Interviewer: What is the target?

Designer: Ribosomal RNA large subunit methyltransferase H from Desulforamulus reducens, or possibly one domain of it. The site is a patch of helices and adjoining loops.

Interviewer: The target sequence is: MIKISILCVGKLKEKYLAEGIKEYLKRLTPYAKVDISEVPDEPCPENAPMAIEEQVRQKEADKLAKKLRPGTFLVVLDLKGKMLSSEDMAGKIQDLALSGKSDLTFIIGGSIGLAPSLVERANLLLALSNLTFPHQLVRLLLMEQIYRWFKIIHNEPYHK

The starting binder, a nanobody, is: QVQLVESGGGLVQAGGSLRLSCTASGRTDSLKIVAWFRQAPGKERDRVSAINLDGSRTWYHDSVKGRFTISRDNAKNTVYLQMNSLKPEDTAVYYCAASKNFLSSREEEYDYWGQGTQVTVSS

Computed backbone of the complex, before any changes:
Amino acid sequence: MIKISILCVGKLKEKYLAEGIKEYLKRLTPYAKVDISEVPDEPCPENAPMAIEEQVRQKEADKLAKKLRPGTFLVVLDLKGKMLSSEDMAGKIQDLALSGKSDLTFIIGGSIGLAPSLVERANLLLALSNLTFPHQLVRLLLMEQIYRWFKIIHNEPYHK
Amino acid sequence: QVQLVESGGGLVQAGGSLRLSCTASGRTDSLKIVAWFRQAPGKERDRVSAINLDGSRTWYHDSVKGRFTISRDNAKNTVYLQMNSLKPEDTAVYYCAASKNFLSSREEEYDYWGQGTQVTVSS
Repeated sequence: MIKISILCVGKLKEKYLAEGIKEYLKRLTPYAKVDISEVPDEPCPENAPMAIEEQVRQKEADKLAKKLRPGTFLVVLDLKGKMLSSEDMAGKIQDLALSGKSDLTFIIGGSIGLAPSLVERANLLLALSNLTFPHQLVRLLLMEQIYRWFKIIHNEPYHK
Repeated sequence: QVQLVESGGGLVQAGGSLRLSCTASGRTDSLKIVAWFRQAPGKERDRVSAINLDGSRTWYHDSVKGRFTISRDNAKNTVYLQMNSLKPEDTAVYYCAASKNFLSSREEEYDYWGQGTQVTVSS
């Protein structure tokens, strides 16, 4: 069974988002072992100097990197990433599994973004949209998309 | 219940070719993927190639890419492995395996196994 880790910066604060994520976690149990881990966001002053922002990004990246399993296929969510269709992502997961790569990690960064050191480690830099969303909502959107990808893989009704 | 029967093994000179067949019988409608594994004496069983039975995807181990071709004939419930440019290192017992899950890759994830067919490549 494929193992999927979702690593997030910051704590989920809205109950409706938590309930939505919980529902998709439940739906995913037949398809994959999914876990979600949070690292604390670093305090960053408003209008901080660039050097301070870079320090904050790097501290957050270091916390995330400590949670990465060796050999995981690393997907970093970023607006500069490649936009793929749901079908493309389902196909990529299928190809990874077929080649024996059954450990995937998705990273969702904090409000100030991710340090380049972590972004450069990505096997795939993925953009869910050209639109900007709150990072907490991105967590829910990613959960819905993962569920959709498995429904596509198994040719089960849901997609479209 | 599914049964898998391999055929087409034998002795061949290096540089030669063989075509293996894996025919499935029984309740085959639930099968999603078929793979060929091989095991040389004293070695672990390794996956050589795989094919999704919906025709969407194939996979090859790096050691056989460009030499081996996996294909299917759903009307005959048969999967073939065309092995060209054979090397002594390809000598092994070849097993056909099938799974109900498209995402199966490791040996323990395959539900059904054939008895194996010997392939021997002489130098």

How should I read the results?

Designer: Every structure and outcome here is computed, not measured. Numbering is sequential along each chain, with no antibody scheme. Each variant is built on and compared with the incumbent, the best design so far. The first incumbent has no reliable modelled pose.

Interviewer: Take Phe102 to Ile and Ser105 to Ala, in the binder's CDR3.

Designer: Predicted affinity rises sharply, making this the incumbent. A pose emerges, with Ile102 grazing target Gln94, Ile153 and His154, and Ala105 brushing target Ala97, Leu98 and Gly100. Compact nonpolar side chains may fit better here, though neither swap is isolated.

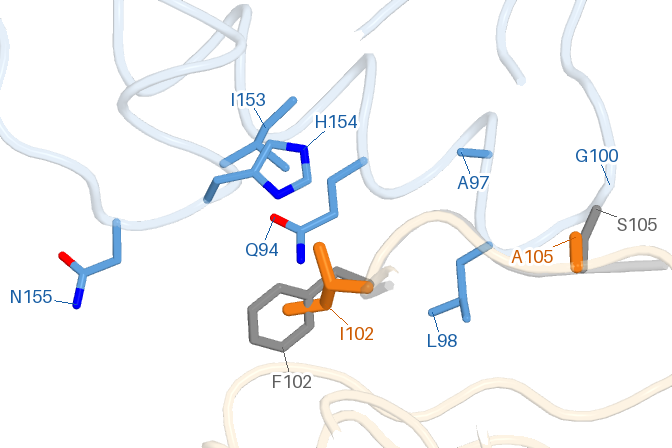
Phe102 to Ile and Ser105 to Ala near target Ala97 and Ile153, with old side chains gray, new ones orange and target residues blue. Dashes in these pictures mark polar contacts in a single prediction; the text follows the consensus of the predictions, so the two can differ.

Interviewer: What about Ser104 to Ala, also in CDR3?

Designer: Predicted binding is essentially unchanged, so the incumbent stays. Neither side chain keeps any contact with the target.

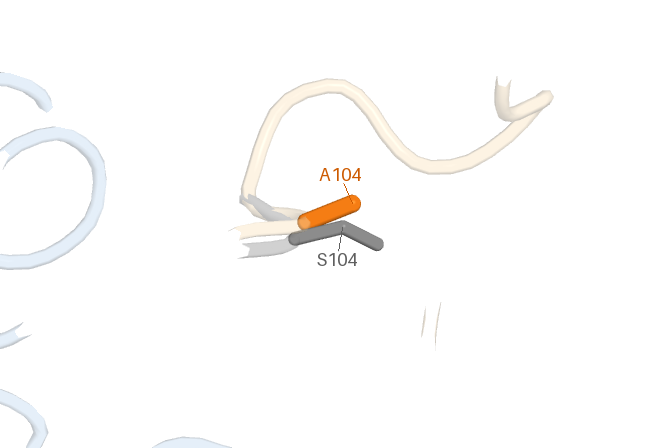
Ser104 to Ala, with no target residue near enough to draw.

Interviewer: And Arg106 to Pro, in the same loop?

Designer: It is predicted to improve binding and is kept. Neither residue touches the target consistently, so contacts don't explain it. Proline restricts the backbone and might steady the loop.

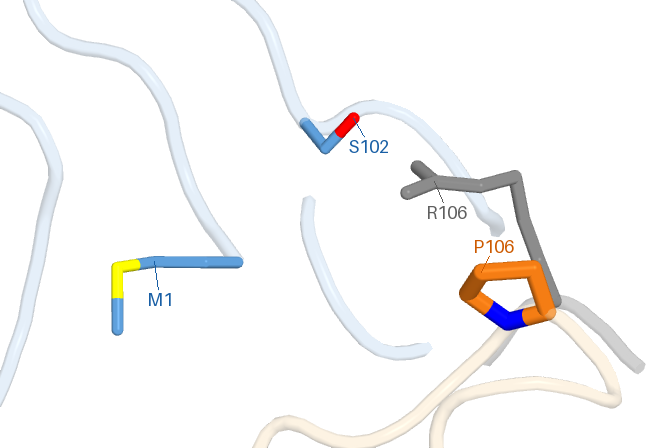
Arg106 to Pro near target Met1 and Ser102.

Interviewer: Ile33 to Met in CDR1, Arg57 to Pro in CDR2, and Ile102 to Tyr?

Designer: Predicted affinity falls steeply, and the variant is dropped. No dependable pose remains. Arg57 had lain against target Gly91, Gln94, Asp95 and Leu98, with a hydrogen bond to Gln94 and a salt bridge to Asp95. Proline's side chain can make neither bond, but the other swaps may also matter.

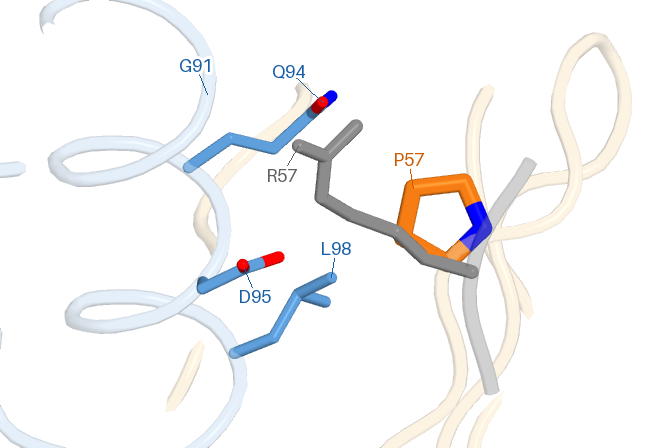
Arg57 to Pro by target Gln94 and Asp95.

Interviewer: Arg57 to Ile, with Leu103 to Phe in CDR3?

Designer: They are predicted to impair binding severely and are discarded. The pose again becomes uncertain. Isoleucine cannot form the salt bridge, and phenylalanine may be too bulky where Leu103 nestles among target Ile2, Gln94, Ala97, Phe150 and Ile153.

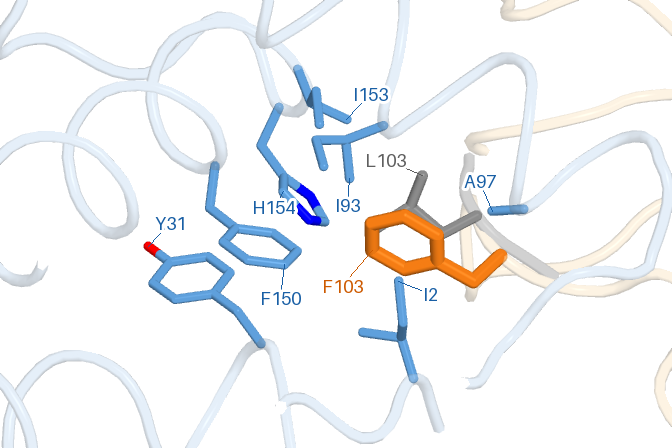
Leu103 to Phe among target Ala97, Phe150 and Ile153.

Interviewer: Ile102 to Phe and Ala105 to Ser?

Designer: Predicted binding is greatly reduced, so both are dropped. Restoring these starting residues leaves no trustworthy pose, even with Pro106 present. Although Ile102 and Ala105 touch the target only lightly, at least one seems important.

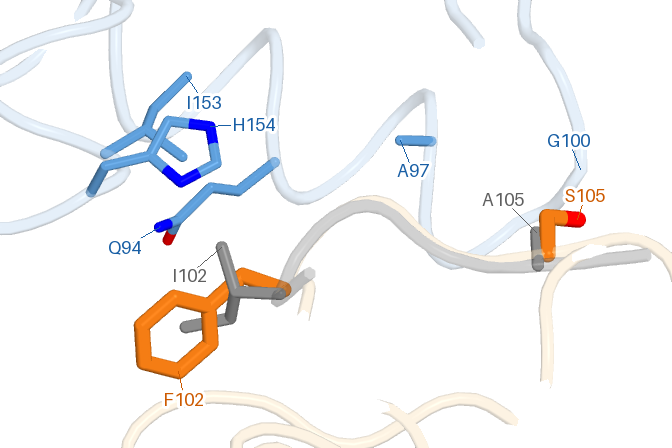
Ile102 to Phe and Ala105 to Ser near target Ala97 and Ile153.

Interviewer: Gly55 to Ser and Thr58 to Ile in CDR2, plus Tyr110 to Phe in CDR3?

Designer: The trio is predicted to be beneficial and joins the incumbent. Ser55 just reaches target Gln94, Ile58 skims target Leu98 as threonine did, and position 110 still makes no lasting contact. Arg57 loses its hydrogen bond to Gln94, but the binder's Ile33 and Ala50 now pack against Leu98, and its framework Arg47 against target Ser99. Closer seating around Leu98 may explain the gain.

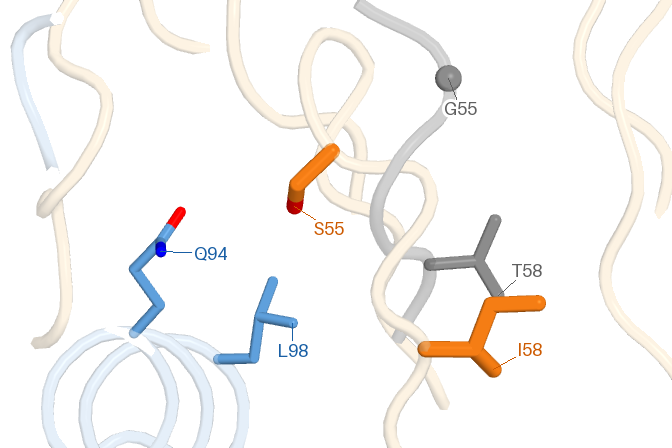
Thr58 to Ile and Gly55 to Ser near target Gln94 and Leu98.

Interviewer: Asp54 to Ile in CDR2, together with Ser104 to Ala?

Designer: Predicted affinity rises, and both are carried forward. Position 54 has no stable contact either way, and 104 only grazes target Ala97, but the binder's Ser55 gains a hydrogen bond to target Gln94. Ala104 alone was neutral, which hints at an indirect effect of Ile54, though the background has since changed.

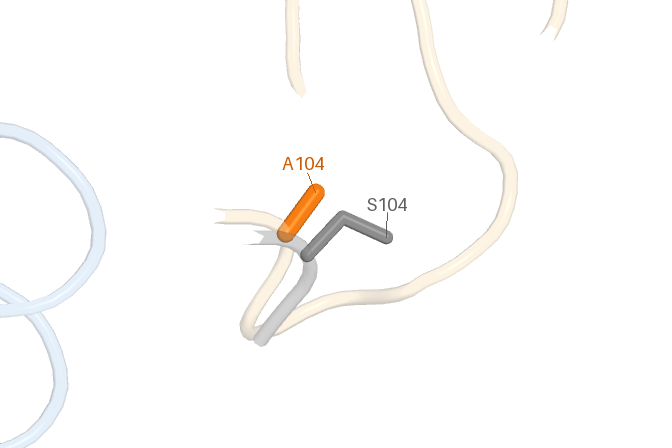
Ser104 to Ala, with no target residue within drawing range.

Interviewer: Asn52 to Tyr in CDR2, with Ala105 to Ser?

Designer: The pair is predicted to be strongly deleterious, and the incumbent stands. Asn52 had hydrogen-bonded to target Gln94. Tyr52 bonds to that residue's backbone, while Ser55 loses its bond. Ser105 adds bonds to the backbone of target Ala97, Gly100 and Lys101, but no longer packs against target Ser102 as alanine did. New hydrogen bonds need not help, perhaps because burying polar groups costs their bonds to water.

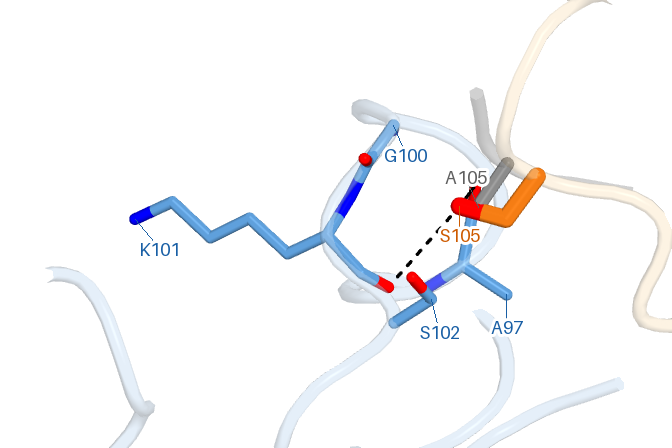
Ala105 to Ser by target Ala97, Gly100, Lys101 and Ser102.

Interviewer: Asn52 to Ser and Trp59 to Phe, both in CDR2?

Designer: These are predicted to be neutral and aren't adopted. Phe59 covers target Leu98 and Ser99 as tryptophan does, so a smaller ring seems adequate. Ser52 gives up the bond to target Gln94, while Arg47 gains one to the Leu98 backbone, possibly compensating.

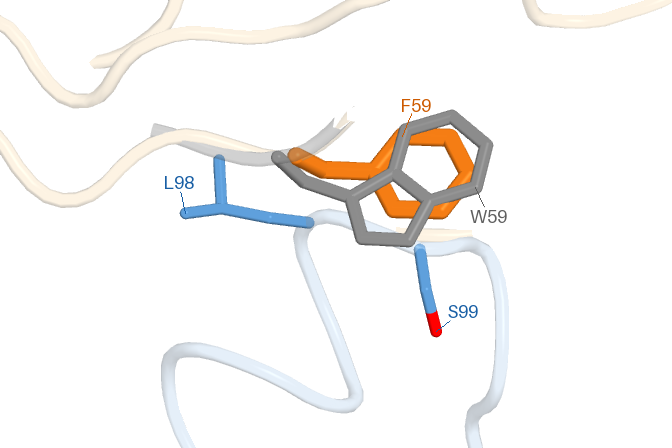
Trp59 to Phe beside target Leu98 and Ser99.

Interviewer: Ile51 to His in CDR2, Asn52 to Asp and Leu103 to Pro?

Designer: Predicted binding is reduced, so the incumbent holds. His51, like isoleucine, scarcely meets target Leu98, and Asp52 lacks the bond to target Gln94. Pro103 touches target Ile2, Ala97 and Phe150 but loses Ile93, Gln94 and Ile153. Poorer filling of this hydrophobic patch may outweigh the new backbone hydrogen bonds nearby.

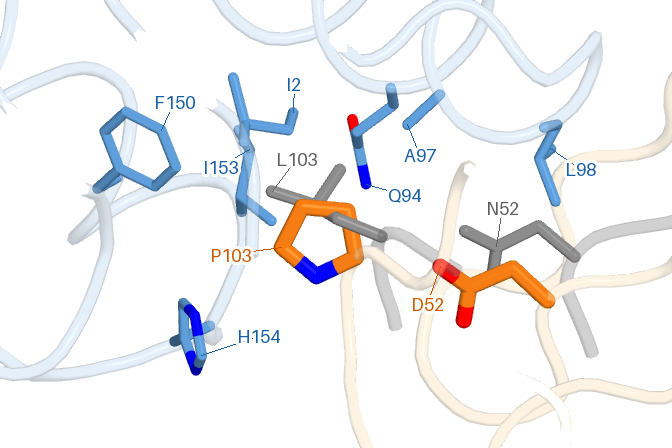
Leu103 to Pro and Asn52 to Asp near target Gln94, Ala97 and Phe150.

Interviewer: Ser55 to His, Arg57 to Tyr and, in CDR3, Glu109 to Phe?

Designer: Predicted affinity falls a long way, and none is kept. Tyr57 still lies against target Gly91 and Gln94 but has no salt bridge. His55 bonds to the backbone of target Ile153 instead of to Gln94, and Phe109 trades a hydrogen bond to target Met1's backbone for packing. Any of these could contribute.

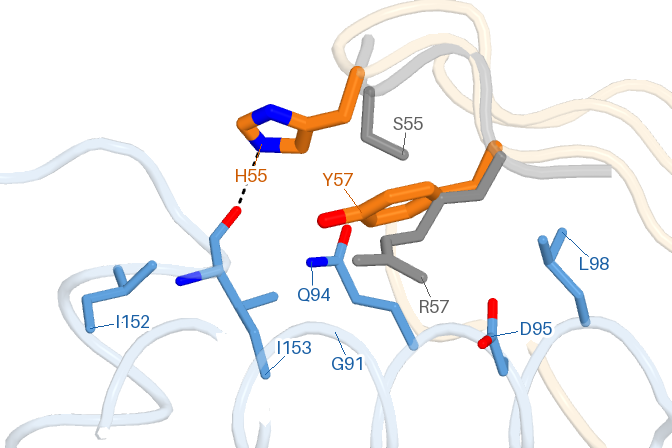
Arg57 to Tyr and Ser55 to His near target Gln94, Asp95 and Ile153.

Interviewer: Leu103 to Arg and Ala105 to Val?

Designer: They are predicted to impair binding greatly and are set aside. Arg103 abandons leucine's patch for target Met1, Pro30 and Tyr31, plausibly because its charge is costly to bury. Val105 touches more of the target than alanine did, but the binder's Ile33 stops packing against target Leu98.

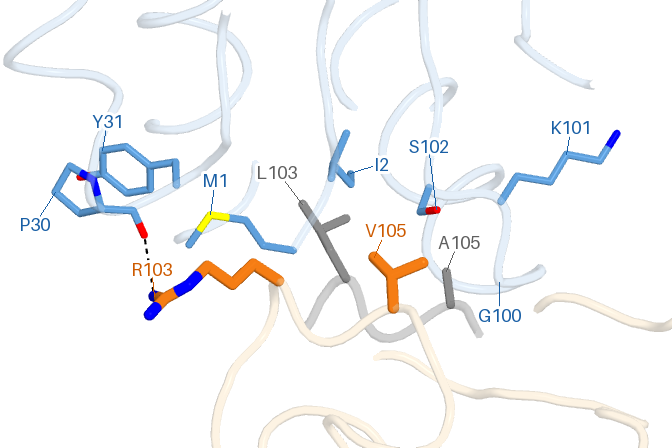
Leu103 to Arg and Ala105 to Val near target Pro30, Tyr31 and Gly100.

Interviewer: Ile102 to Phe, Ala105 to Ser and Pro106 to Arg?

Designer: Predicted binding is much reduced, leaving the incumbent in place. Phe102 adds contact with target His154, but Ser105 exchanges alanine's packing for a bond to target Ala97's backbone, and Asn52 loses its hold on target Gln94 and Leu98. The later gains apparently cannot make up for these three starting residues.

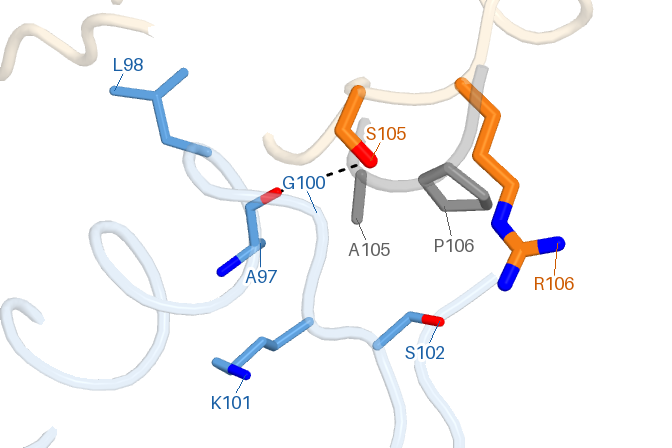
Ala105 to Ser and Pro106 to Arg near target Ala97, Gly100 and Ser102.

Interviewer: Arg57 to Lys with Ile102 to Tyr?

Designer: This is predicted to be deleterious and isn't retained. Lys57 preserves the salt bridge to target Asp95, and Tyr102 adds contact with target His154. Yet Asn52 and Ser55 both lose their bonds to target Gln94, and Ala50 slips off Leu98. Either lysine's different shape or tyrosine's bulk could be shifting CDR2.

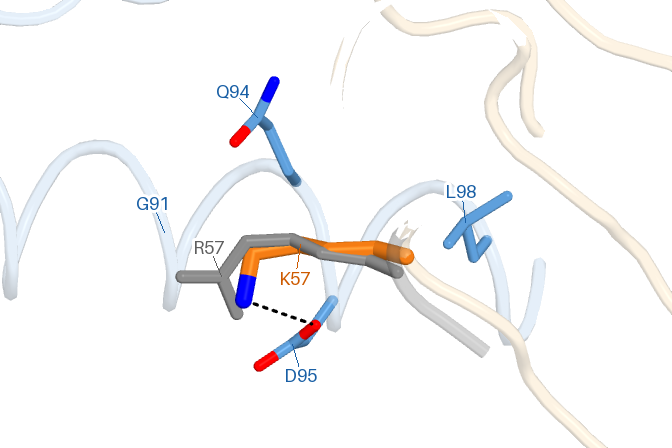
Arg57 to Lys by target Gln94 and Asp95.

Interviewer: Ile58 to Arg, Leu103 to Gln and Glu109 to Pro?

Designer: Predicted affinity falls sharply, so the incumbent remains. Gln103 hydrogen-bonds to target His154 and the Tyr31 backbone, but of leucine's packing partners it keeps only Phe150. Pro109 loses the bond to target Met1, Ala105 loses target Ala97 and Gly100, and Arg58 still only skims target Leu98. Polar bonds seem a poor replacement for the lost packing.

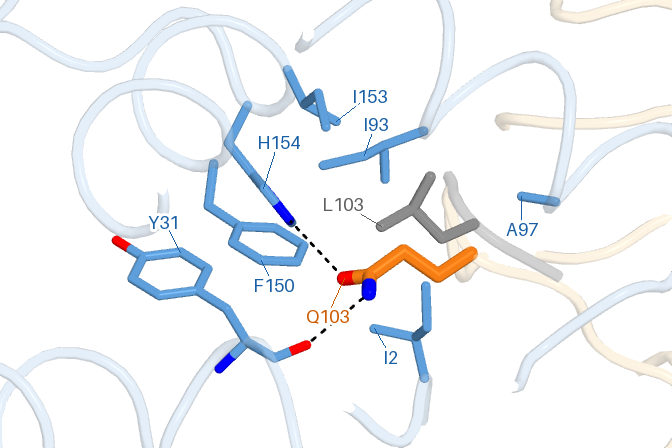
Leu103 to Gln near target Tyr31, Phe150 and His154.

Interviewer: Which design comes out best overall?

Designer: The incumbent carrying Ile54, Ser55, Ile58, Ile102, Ala104, Ala105, Pro106 and Phe110. Its modelled interface is confident, and predicted binding is greatly improved over the start.

Its sequence is: QVQLVESGGGLVQAGGSLRLSCTASGRTDSLKIVAWFRQAPGKERDRVSAINLISSRIWYHDSVKGRFTISRDNAKNTVYLQMNSLKPEDTAVYYCAASKNILAAPEEEFDYWGQGTQVTVSS

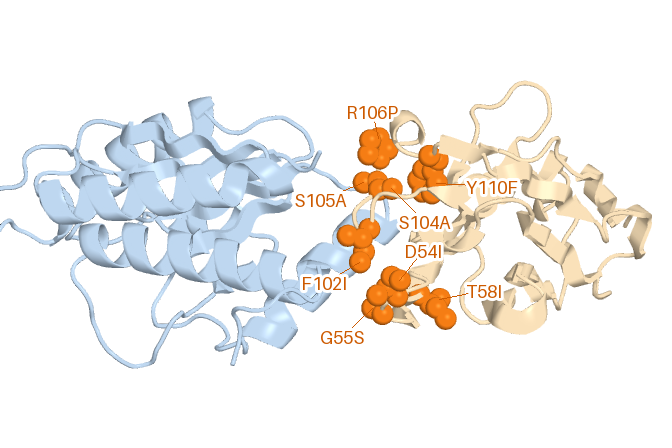
The final complex, with the target pale blue, the binder pale orange and side chains that differ from the start as orange spheres.

Interviewer: So what does this target want from a binder?

Designer: In CDR3, the predictions favor leucine at 103 against target Ile93, Ala97, Phe150 and Ile153, isoleucine at 102 beside target Ile153, and a small, nonpolar alanine at 105 against target Ala97, Gly100 and Ser102. Proline is favored at 106, and Glu109 bonds to target Met1's backbone.

In CDR2, they favor arginine at 57 for target Asp95 and small polar residues at 52 and 55 near target Gln94. The binder's Ile33, Ala50 and an aromatic at 59 surround target Leu98.

They disfavor variants with an aromatic at 102, serine at 105, or any tested replacement for Leu103 or Arg57. Those swaps always come with others, so individual blame is uncertain, but extra contacts repeatedly fail to raise predicted affinity when the existing fit is disturbed.